The target was a DUF551 domain-containing protein from Acinetobacter, possibly represented here by a single domain.

Target sequence: MAEWISVKDELPNSDDPVLIKTSRNKIYSAYLDLEHVYEDDSVWKRTWLSNLNSAEIANYLDECEEIIQWSSMPK

Starting nanobody (VHH), numbered sequentially along the chain: EVQLLESGGGLVQPGGSLRLSCAASGRSISNLPMAWFRQAPGKERELVSEIINRGRTKYADSVKGRFTISRDNSKNTLYLQMNSLKPEDTAVYYCNALRMTIDEVYSYWGQGTLVTVSS

In silico complex, binder last:
């Protein structure tokens, strides 16, 4: 069963394919990539990448558009 | 809530080996960012090794080639294989797991396991 989960409540496991929904109600097939910003820093970069071509989803978004929810892939 | 329990610490001679385990309960650790940290007396806690997405691993320069981090998702357990141990590896070793939202990082820590490398 697919449910939409707010990115403010939980992020998916890295590399798992998911559906994401934007603040303009657009849906993409994507996965989350995680990276340390600096070696000794606790800051993490969270990047959504397209399952189709691994491009950053942000490249397709309008200036004020945000990714707000995600859901597990339908099975 | 993730609960982490380290084990496998002890006294070992220089050049020896130990395998640390971090048993997790309360939640699956599959694909969570996880790490080993250590803290020697009088020093700040430092990152030893981490494992993140796609099984990517990272090691502190001081342990590269000697330590290996691994994870067994079926046992919900993180491991640290420590070989060629040196006196400077003496520390309390801590297991760490992270849960993230878009805005926040939440850390879960074990109580630590003591490793002493001495003649």
């Amino acid at each position: 069963m697919a449910e939409w989960i707010s990115v403010k409540d939980e992020l998916p496991n890295s590399d798992d394919p998911v559906l994401i929904k934007t603040s303009r109600n657009k849906i993409y097939s994507a996965y989350l990539d995680l990276e340390h910003v600096y070696e000794d820093d606790s800051v993490w970069k969270r990047t959504w990448l397209s399952n189709l071509n691994s491009a950053e989803i942000a490249n397709y978004l309008d200036e004020c558009e945000e990714i707000i929810q995600w859901s597990s892939m339908p099975k | 809530e993730v609960q982490l329990l380290e084990s496998g610490g002890g006294l070992v001679q220089p050049g020896g080996s130990l395998r640390l385990s971090c048993a997790a309960s309360g939640r699956s650790i599959s694909n969570l960012p996880m790490a080993w940290f250590r803290q020697a007396p009088g020093k700040e806690r430092e990152l030893v090794s981490e494992i993140i997405n796609r099984g990517r691993t990272k090691y502190a320069d001081s342990v590269k080639g000697r330590f290996t981090i691994s994870r067994d998702n079926s046992k919900n357990t993180l491991y640290l294989q420590m070989n060629s141990l040196k006196p400077e590896d003496t520390a309390v070793y801590y297991c760490n797991a992270l849960r993230m939202t878009i805005d926040e990082v939440y850390s879960y820590w074990g109580q630590g396991t003591l490793v002493t490398v001495s003649s």

All structures and effects on binding described here were computed rather than measured.

## Step 1: Position 53

Introducing Asn53→Arg into the binder sharply lowered its predicted affinity for the target. In CDR2, Asn53 had rested against target Ser14 and hydrogen-bonded to target Asp33. The variant could not be placed reliably on the target. Although arginine complements nearby acidic residues in charge, it may have been too long for this site.

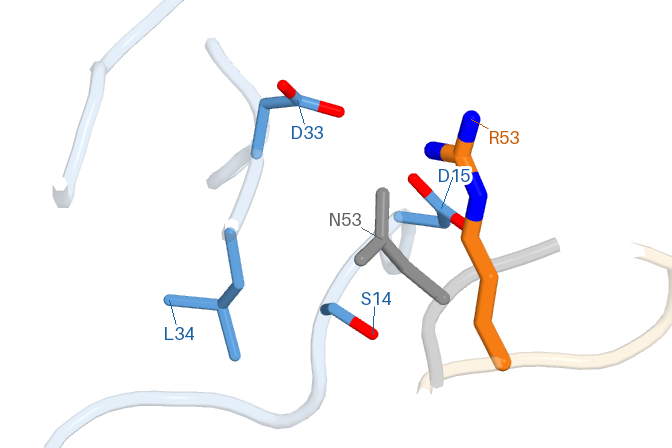
Asn53→Arg, laid onto the earlier design's pose near target Ser14, Asp15, Asp33 and Leu34, with the old side chain gray, the new one orange and target residues blue. Each close-up shows one of several predicted models, with close polar atoms joined by dashes; the text counts only contacts that most of the models share.

## Step 2: Positions 30, 53 and 103

Once Ser30→Gly, Asn53→Asp and Asp103→Gln were in the sequence, predicted affinity was lower. Ser30 had made a backbone hydrogen bond to target Asn13, while Asp103 only grazed target Lys8 and Arg46. Aspartate at 53 could have been repelled by target Asp15 and Asp33, but the pose was uncertain and no edit was isolated.

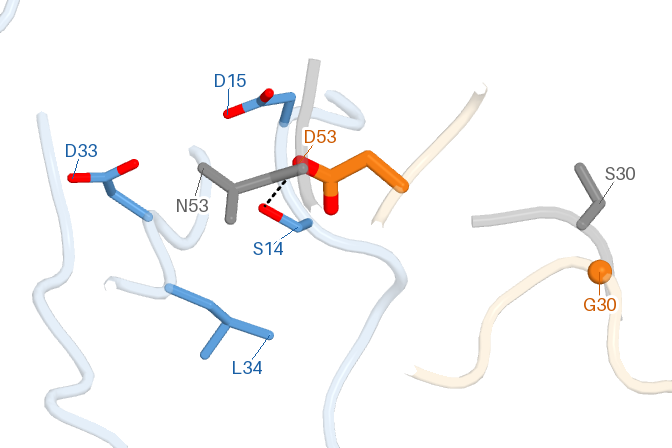
Asn53→Asp and Ser30→Gly, with target Ser14, Asp15, Asp33 and Leu34.

## Step 3: Position 100

Introduced into the binder, Met100→Phe improved the predicted affinity. In CDR3, Met100 had formed a main-chain hydrogen bond with target Leu11 and lain against target Leu34 and Trp44. Phenylalanine kept these interactions and added packing against Leu11, suggesting that a rigid aromatic ring filled this hydrophobic site more completely. The variant became the parent sequence.

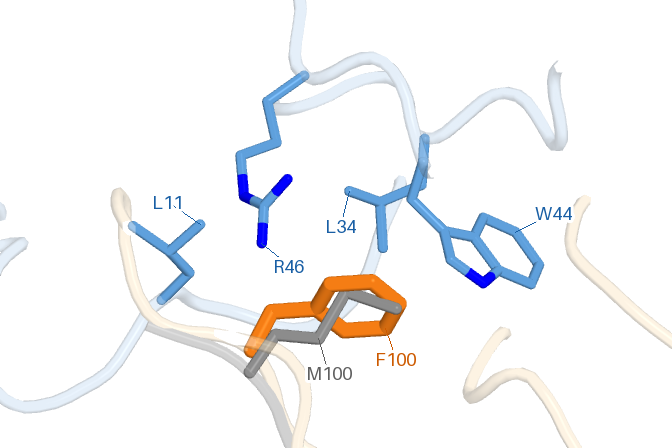
Met100→Phe, with target Leu11, Leu34, Trp44 and Arg46.

## Step 4: Position 102

Introducing Ile102→Tyr reduced the binder's predicted affinity. Like isoleucine, tyrosine paired its backbone with that of target Val7, contacted target Val7 and Lys8, and made a backbone hydrogen bond to target Arg46. Binder Pro33, however, lost contact with target Leu34. The larger side chain may have shifted the binder, although its own contacts did not explain the decline.

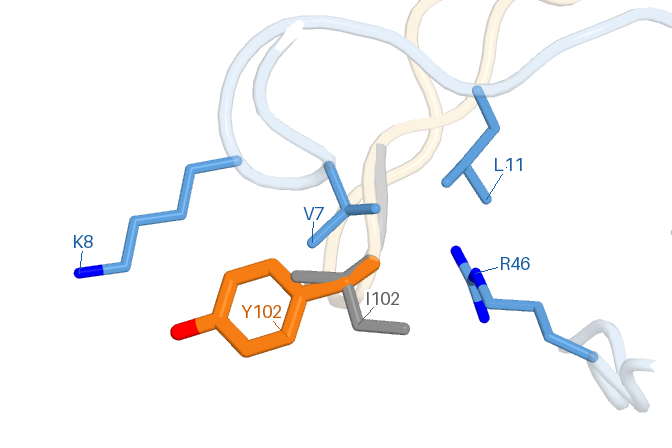
Ile102→Tyr, with target Val7, Lys8, Leu11 and Arg46.

## Step 5: Positions 53, 102 and 105

With Asn53→Ser, Ile102→Val and Val105→Ile in the sequence, affinity was predicted to be lower. Serine gave up the hydrogen bonds of Asn53 to target Ser14 and Asp33. Val102 held on to target Val7 and Lys8 but lost the bond to target Arg46, and Ile105 still met target Trp44.

Elsewhere, binder Phe100 gained contact with Arg46, while binder Arg27 lost a hydrogen bond to target Leu11 and binder Arg54 no longer packed against target Asp15. The weakened CDR2 contacts offered a plausible, though not isolated, cause.

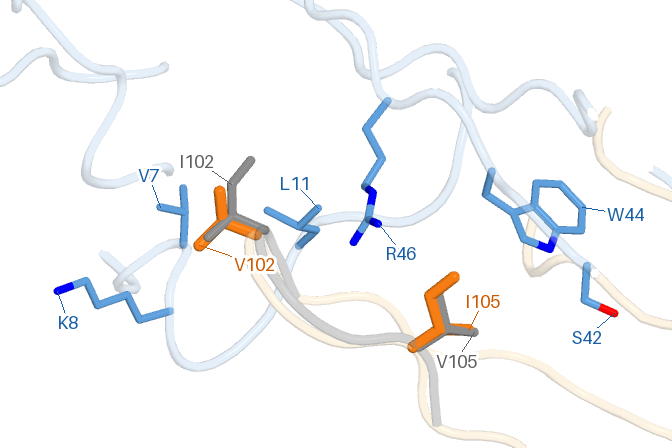
Ile102→Val and Val105→Ile, with target Val7, Lys8, Trp44 and Arg46.

## Step 6: Position 104

Introduced into the binder, Glu104→Lys compromised the predicted affinity. The backbone hydrogen bond to target Arg46 survived, but binder Pro33 parted from target Leu34. Replacing a negative charge with a positive one near an arginine may have been unfavorable, although neither side chain formed a salt bridge.

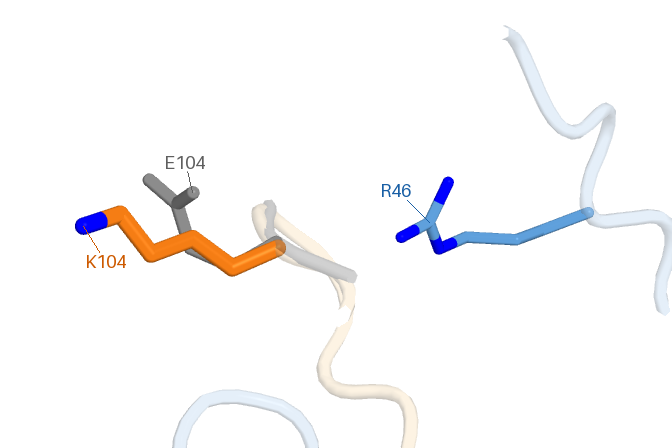
Glu104→Lys beside target Arg46.

## Step 7: Position 32

Introducing Leu32→Phe into CDR1 greatly lowered the predicted affinity and left the binding mode unresolved. Leu32 had only brushed target Asn13, so lost contacts could hardly account for the result. The leucine may instead have supported the shape of its loop in a way the bulkier ring could not.

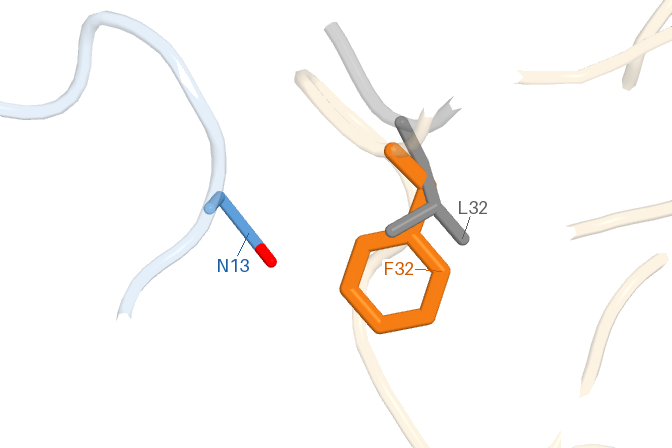
Leu32→Phe near target Asn13.

## Step 8: Position 55

Once Gly55→Ser was in the sequence, modelled affinity fell. Neither residue made lasting contact with the target. However, binder Asn53 exchanged its hydrogen bonds to target Ser14 and Asp33 for packing against target Asp15, binder Pro33 left target Trp44, and binder Asn31 gained a bond to target Asp16. Glycine permits backbone angles that serine disfavors, so CDR2 may have been reshaped in this parent sequence.

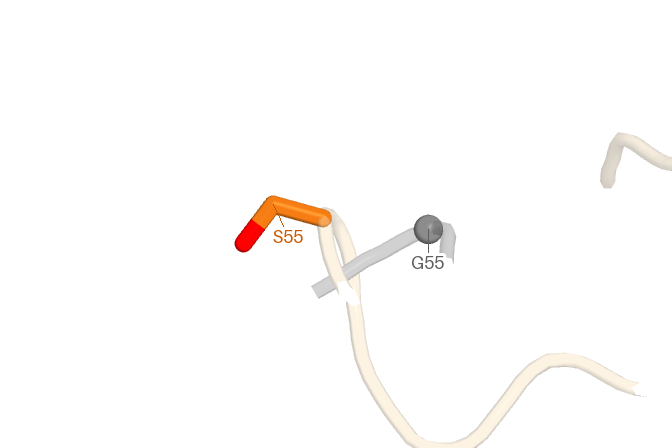
Gly55→Ser, with no target residue close enough to be drawn.

## Step 9: Positions 33, 98 and 100

Introduced together, Pro33→Phe, Leu98→Asp and Phe100→Pro gave a severely compromised predicted affinity, with no dependable model of the complex. All three original residues had contacted target Trp44. The edits put bulk, a charge and a residue lacking a backbone amide hydrogen around the same hydrophobic surface, and any of these could have been disruptive.

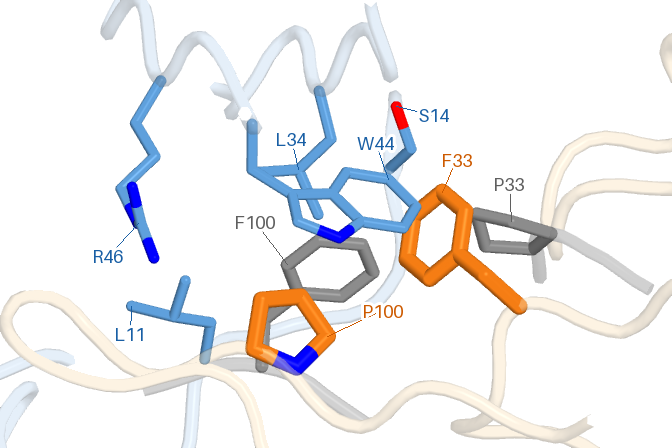
Phe100→Pro and Pro33→Phe, with target Leu11, Leu34 and Trp44.

## Step 10: Positions 27, 31 and 56

Introducing Arg27→Phe, Asn31→Gly and Arg56→Thr lowered the predicted affinity substantially. In the parent sequence, Arg27 formed a salt bridge with target Glu10 and hydrogen bonds to target Leu11 and Asn13. Asn31 bonded to the backbone of target Ser14, and Arg56 lay at the margin of target Asp33 and Leu34. The variant had no well-defined pose, but removing two positive charges and a polar amide plausibly suited this acidic surface poorly.

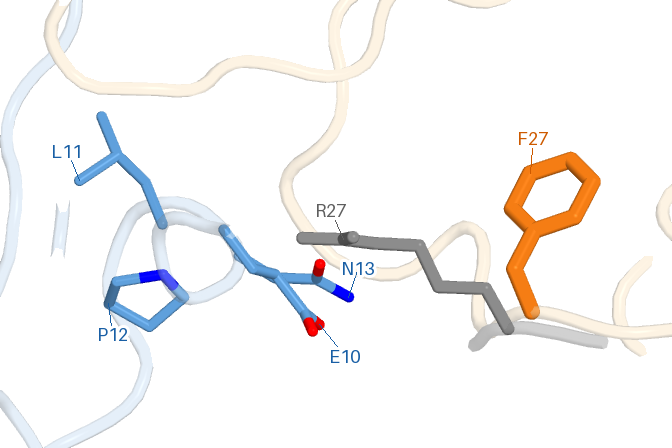
Arg27→Phe, with target Glu10, Leu11, Pro12 and Asn13.

## Step 11: Positions 54, 57 and 102

Once Arg54→Ser, Thr57→Ile and Ile102→Val were present, predicted affinity was much lower and the binder's placement was uncertain. Arg54 had formed salt bridges with target Asp15 and Asp33, which serine cannot reproduce. That loss seemed the likeliest cause, since Thr57 had no stable target contact and valine at 102 had preserved most interactions in step 5, but the edits were not separated.

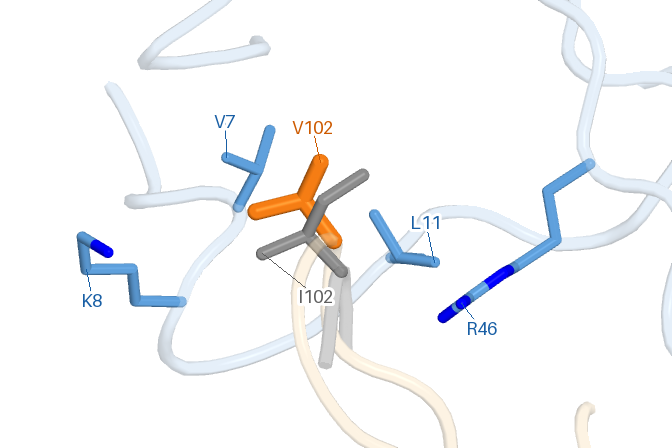
Ile102→Val, with target Val7, Lys8, Leu11 and Arg46.

## Step 12: Position 28

Introduced into CDR1, Ser28→Asp gave a poorer predicted affinity. The backbone hydrogen bond from Ser28 to target Asn13 faded to a marginal contact, and binder Arg27 lost its bond to the backbone of target Leu11, although binder Asn53 gained contact with target Asp15. An added negative charge may have displaced the loop from the acidic surface.

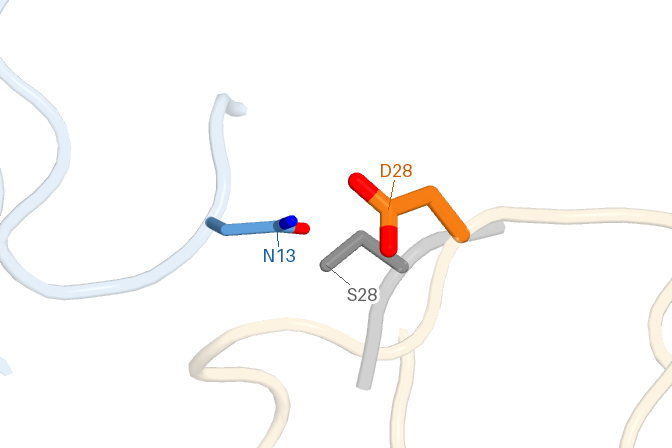
Ser28→Asp beside target Asn13.

## Step 13: Positions 32, 54 and 103

Introducing Leu32→His, Arg54→Tyr and Asp103→Tyr caused a large drop in predicted affinity, and no reliable pose emerged. Leu32 and Asp103 had been peripheral to the interface, whereas Arg54 had paired with target Asp15 and Asp33. Both the lost charge and the ring at position 32, already sensitive in step 7, were possible causes.

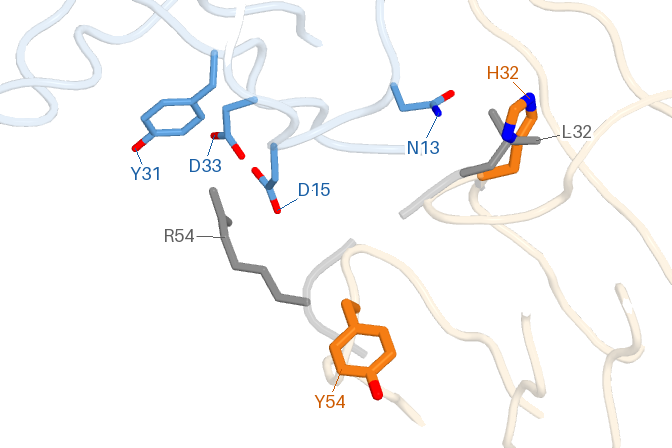
Arg54→Tyr and Leu32→His, with target Asn13, Asp15, Tyr31 and Asp33.

## Step 14: Position 100

Once Phe100→Asn was in the sequence, predicted affinity was far lower, and the complex could not be modelled with confidence. A small polar amide probably could not replace the ring's packing against target Leu11, Leu34 and Trp44. Together with step 3, this pointed to a site favoring a large hydrophobic side chain.

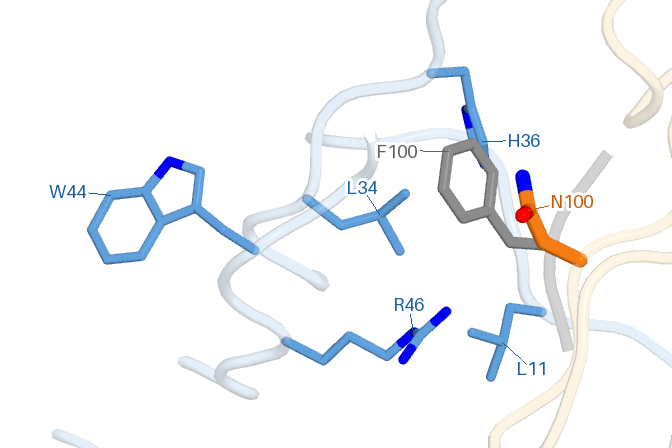
Phe100→Asn, with target Leu11, Leu34, Trp44 and Arg46.

## Step 15: Position 54

Introduced on its own, Arg54→Gly compromised the predicted affinity. Glycine made no persistent target contact, so the salt bridges to target Asp15 and Asp33 disappeared. Binder Asn53 also traded its bond to Asp33 for one to the backbone of target Leu34, and binder Pro33 lost contact with Leu34. The result supported a role for positive charge here, although added flexibility may have contributed.

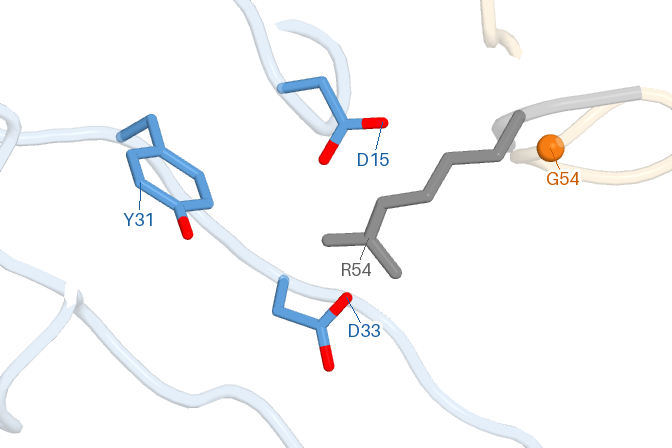
Arg54→Gly, with target Asp15, Tyr31 and Asp33.

## Step 16: Positions 33, 102 and 105

Introducing Pro33→Val, Ile102→Val and Val105→Ile greatly raised the predicted affinity, and all three edits entered the parent sequence. Val33 kept the contact with target Trp44 but not with target Leu34. Val102 retained its hold on target Val7 and Lys8 while losing the backbone bond to target Arg46, and the longer Ile105 reached both Trp44 and Arg46.

The CDR1 contacts also rearranged. Binder Arg27 gained a salt bridge to target Asp9 and binder Asn31 engaged target Glu10, while hydrogen bonds from binder Arg27 and Ser28 to target Asn13, and from Arg27 to target Leu11, were lost. Step 5 had shared both CDR3 edits, so the contrast lay in replacing Pro33, keeping Asn53, or both. Removing the proline may have let CDR1 settle differently, but that edit was never tested alone.

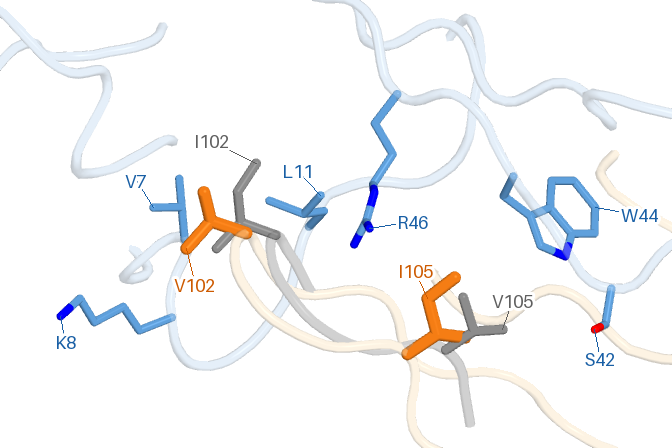
Ile102→Val and Val105→Ile, with target Val7, Lys8, Trp44 and Arg46.

## Step 17: Positions 31, 100 and 105

With Asn31→Pro, Phe100→Leu and Ile105→Val in the sequence, predicted affinity was much lower and the pose was indeterminate. Asn31 had hydrogen-bonded to target Glu10 and Asn13, which proline's side chain cannot do. The other two edits shortened side chains that had lain against target Trp44 and Arg46. Polar bonding and packing may therefore both have suffered.

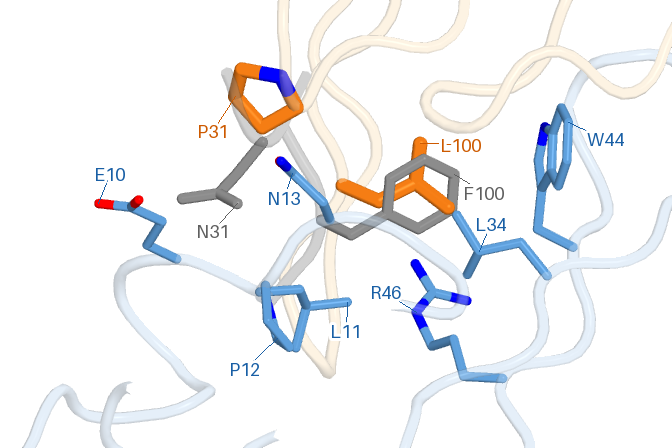
Phe100→Leu and Asn31→Pro, with target Glu10, Leu11, Asn13, Leu34, Trp44 and Arg46.

## Step 18: Positions 55, 57 and 104

Introduced into the binder, Gly55→Ser, Thr57→Ile and Glu104→Lys left the predicted affinity roughly conserved, and the parent sequence was retained. Positions 55 and 57 stayed clear of the target, while the backbone bond from 104 to target Arg46 dwindled to a slight contact. Gly55→Ser and Glu104→Lys had each been unfavorable in the previous parent sequence, so their effects apparently depended on the surrounding residues.

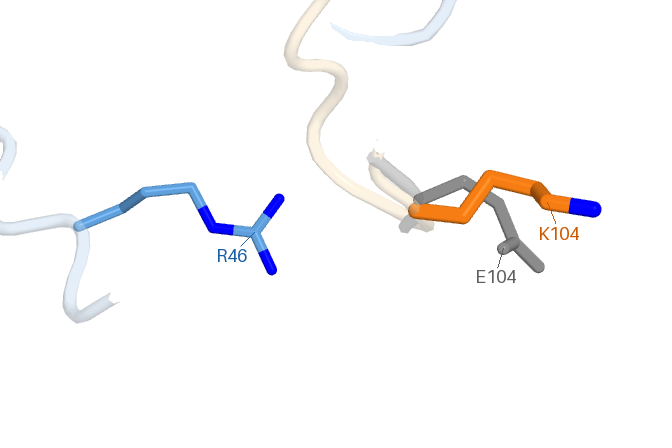
Glu104→Lys beside target Arg46.

## Step 19: Position 32

Introducing Leu32→Asp sharply reduced the predicted affinity and yielded no trustworthy pose. Leu32 had no sustained target contact in this parent sequence, so the interface did not explain the loss. That both a larger ring and a small charged residue were poorly tolerated suggested a structural role for leucine within the binder.

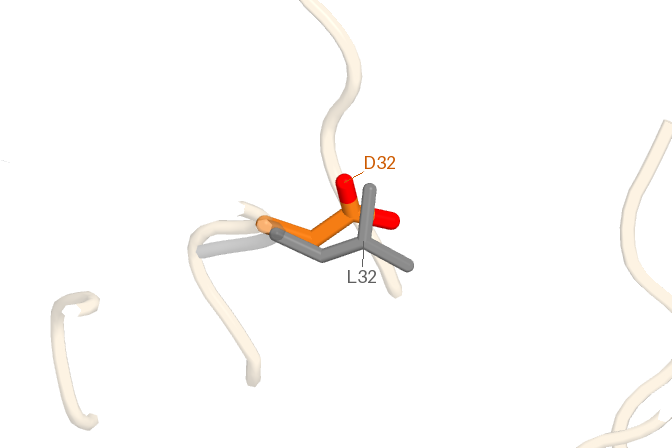
Leu32→Asp, laid onto the earlier design's pose, with no target residue close enough to be drawn.

## The final design and the target's preferences

The best design overall came from step 16 and carried Pro33→Val, Met100→Phe, Ile102→Val and Val105→Ile. Its predicted affinity was far higher than that of the starting nanobody, and its interface was modelled with confidence.

Final sequence: EVQLLESGGGLVQPGGSLRLSCAASGRSISNLVMAWFRQAPGKERELVSEIINRGRTKYADSVKGRFTISRDNSKNTLYLQMNSLKPEDTAVYYCNALRFTVDEIYSYWGQGTLVTVSS

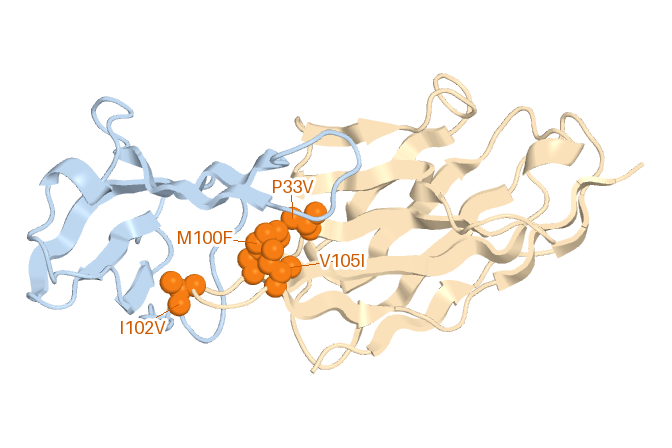
The final complex, with the target pale blue, the binder pale orange and side chains that differ from the start shown as orange spheres.

The predictions favored a hydrophobic center built around target Trp44. Binder Phe100 gave the clearest evidence, outperforming methionine and covering target Leu11, Leu34, Trp44 and Arg46. Aliphatic side chains at binder positions 33, 52, 98 and 105 surrounded the same tryptophan, with binder Glu50 alongside, hydrogen-bonded to target His36. CDR3 was further anchored by backbone bonds to target Val7, Asp9, Leu11 and Arg46, and compact branched residues appeared to suit position 102.

Around this center, the predictions favored positive and neutral polar side chains facing the target's acidic residues. Binder Arg27 paired with target Asp9 and Glu10, binder Asn31 bonded to target Glu10 and Asn13, and binder Asn53 bonded to target Ser14 and Asp15. The salt bridges to target Asp15 and Asp33, earlier supplied by binder Arg54, came from binder Arg56 in the final model.

The predictions disfavored a small polar residue at binder position 100, tyrosine at 102, arginine at 53, aspartate at 28 and removal of the Arg54 side chain. They also argued against replacing Leu32, which appeared important despite making almost no contact with the target.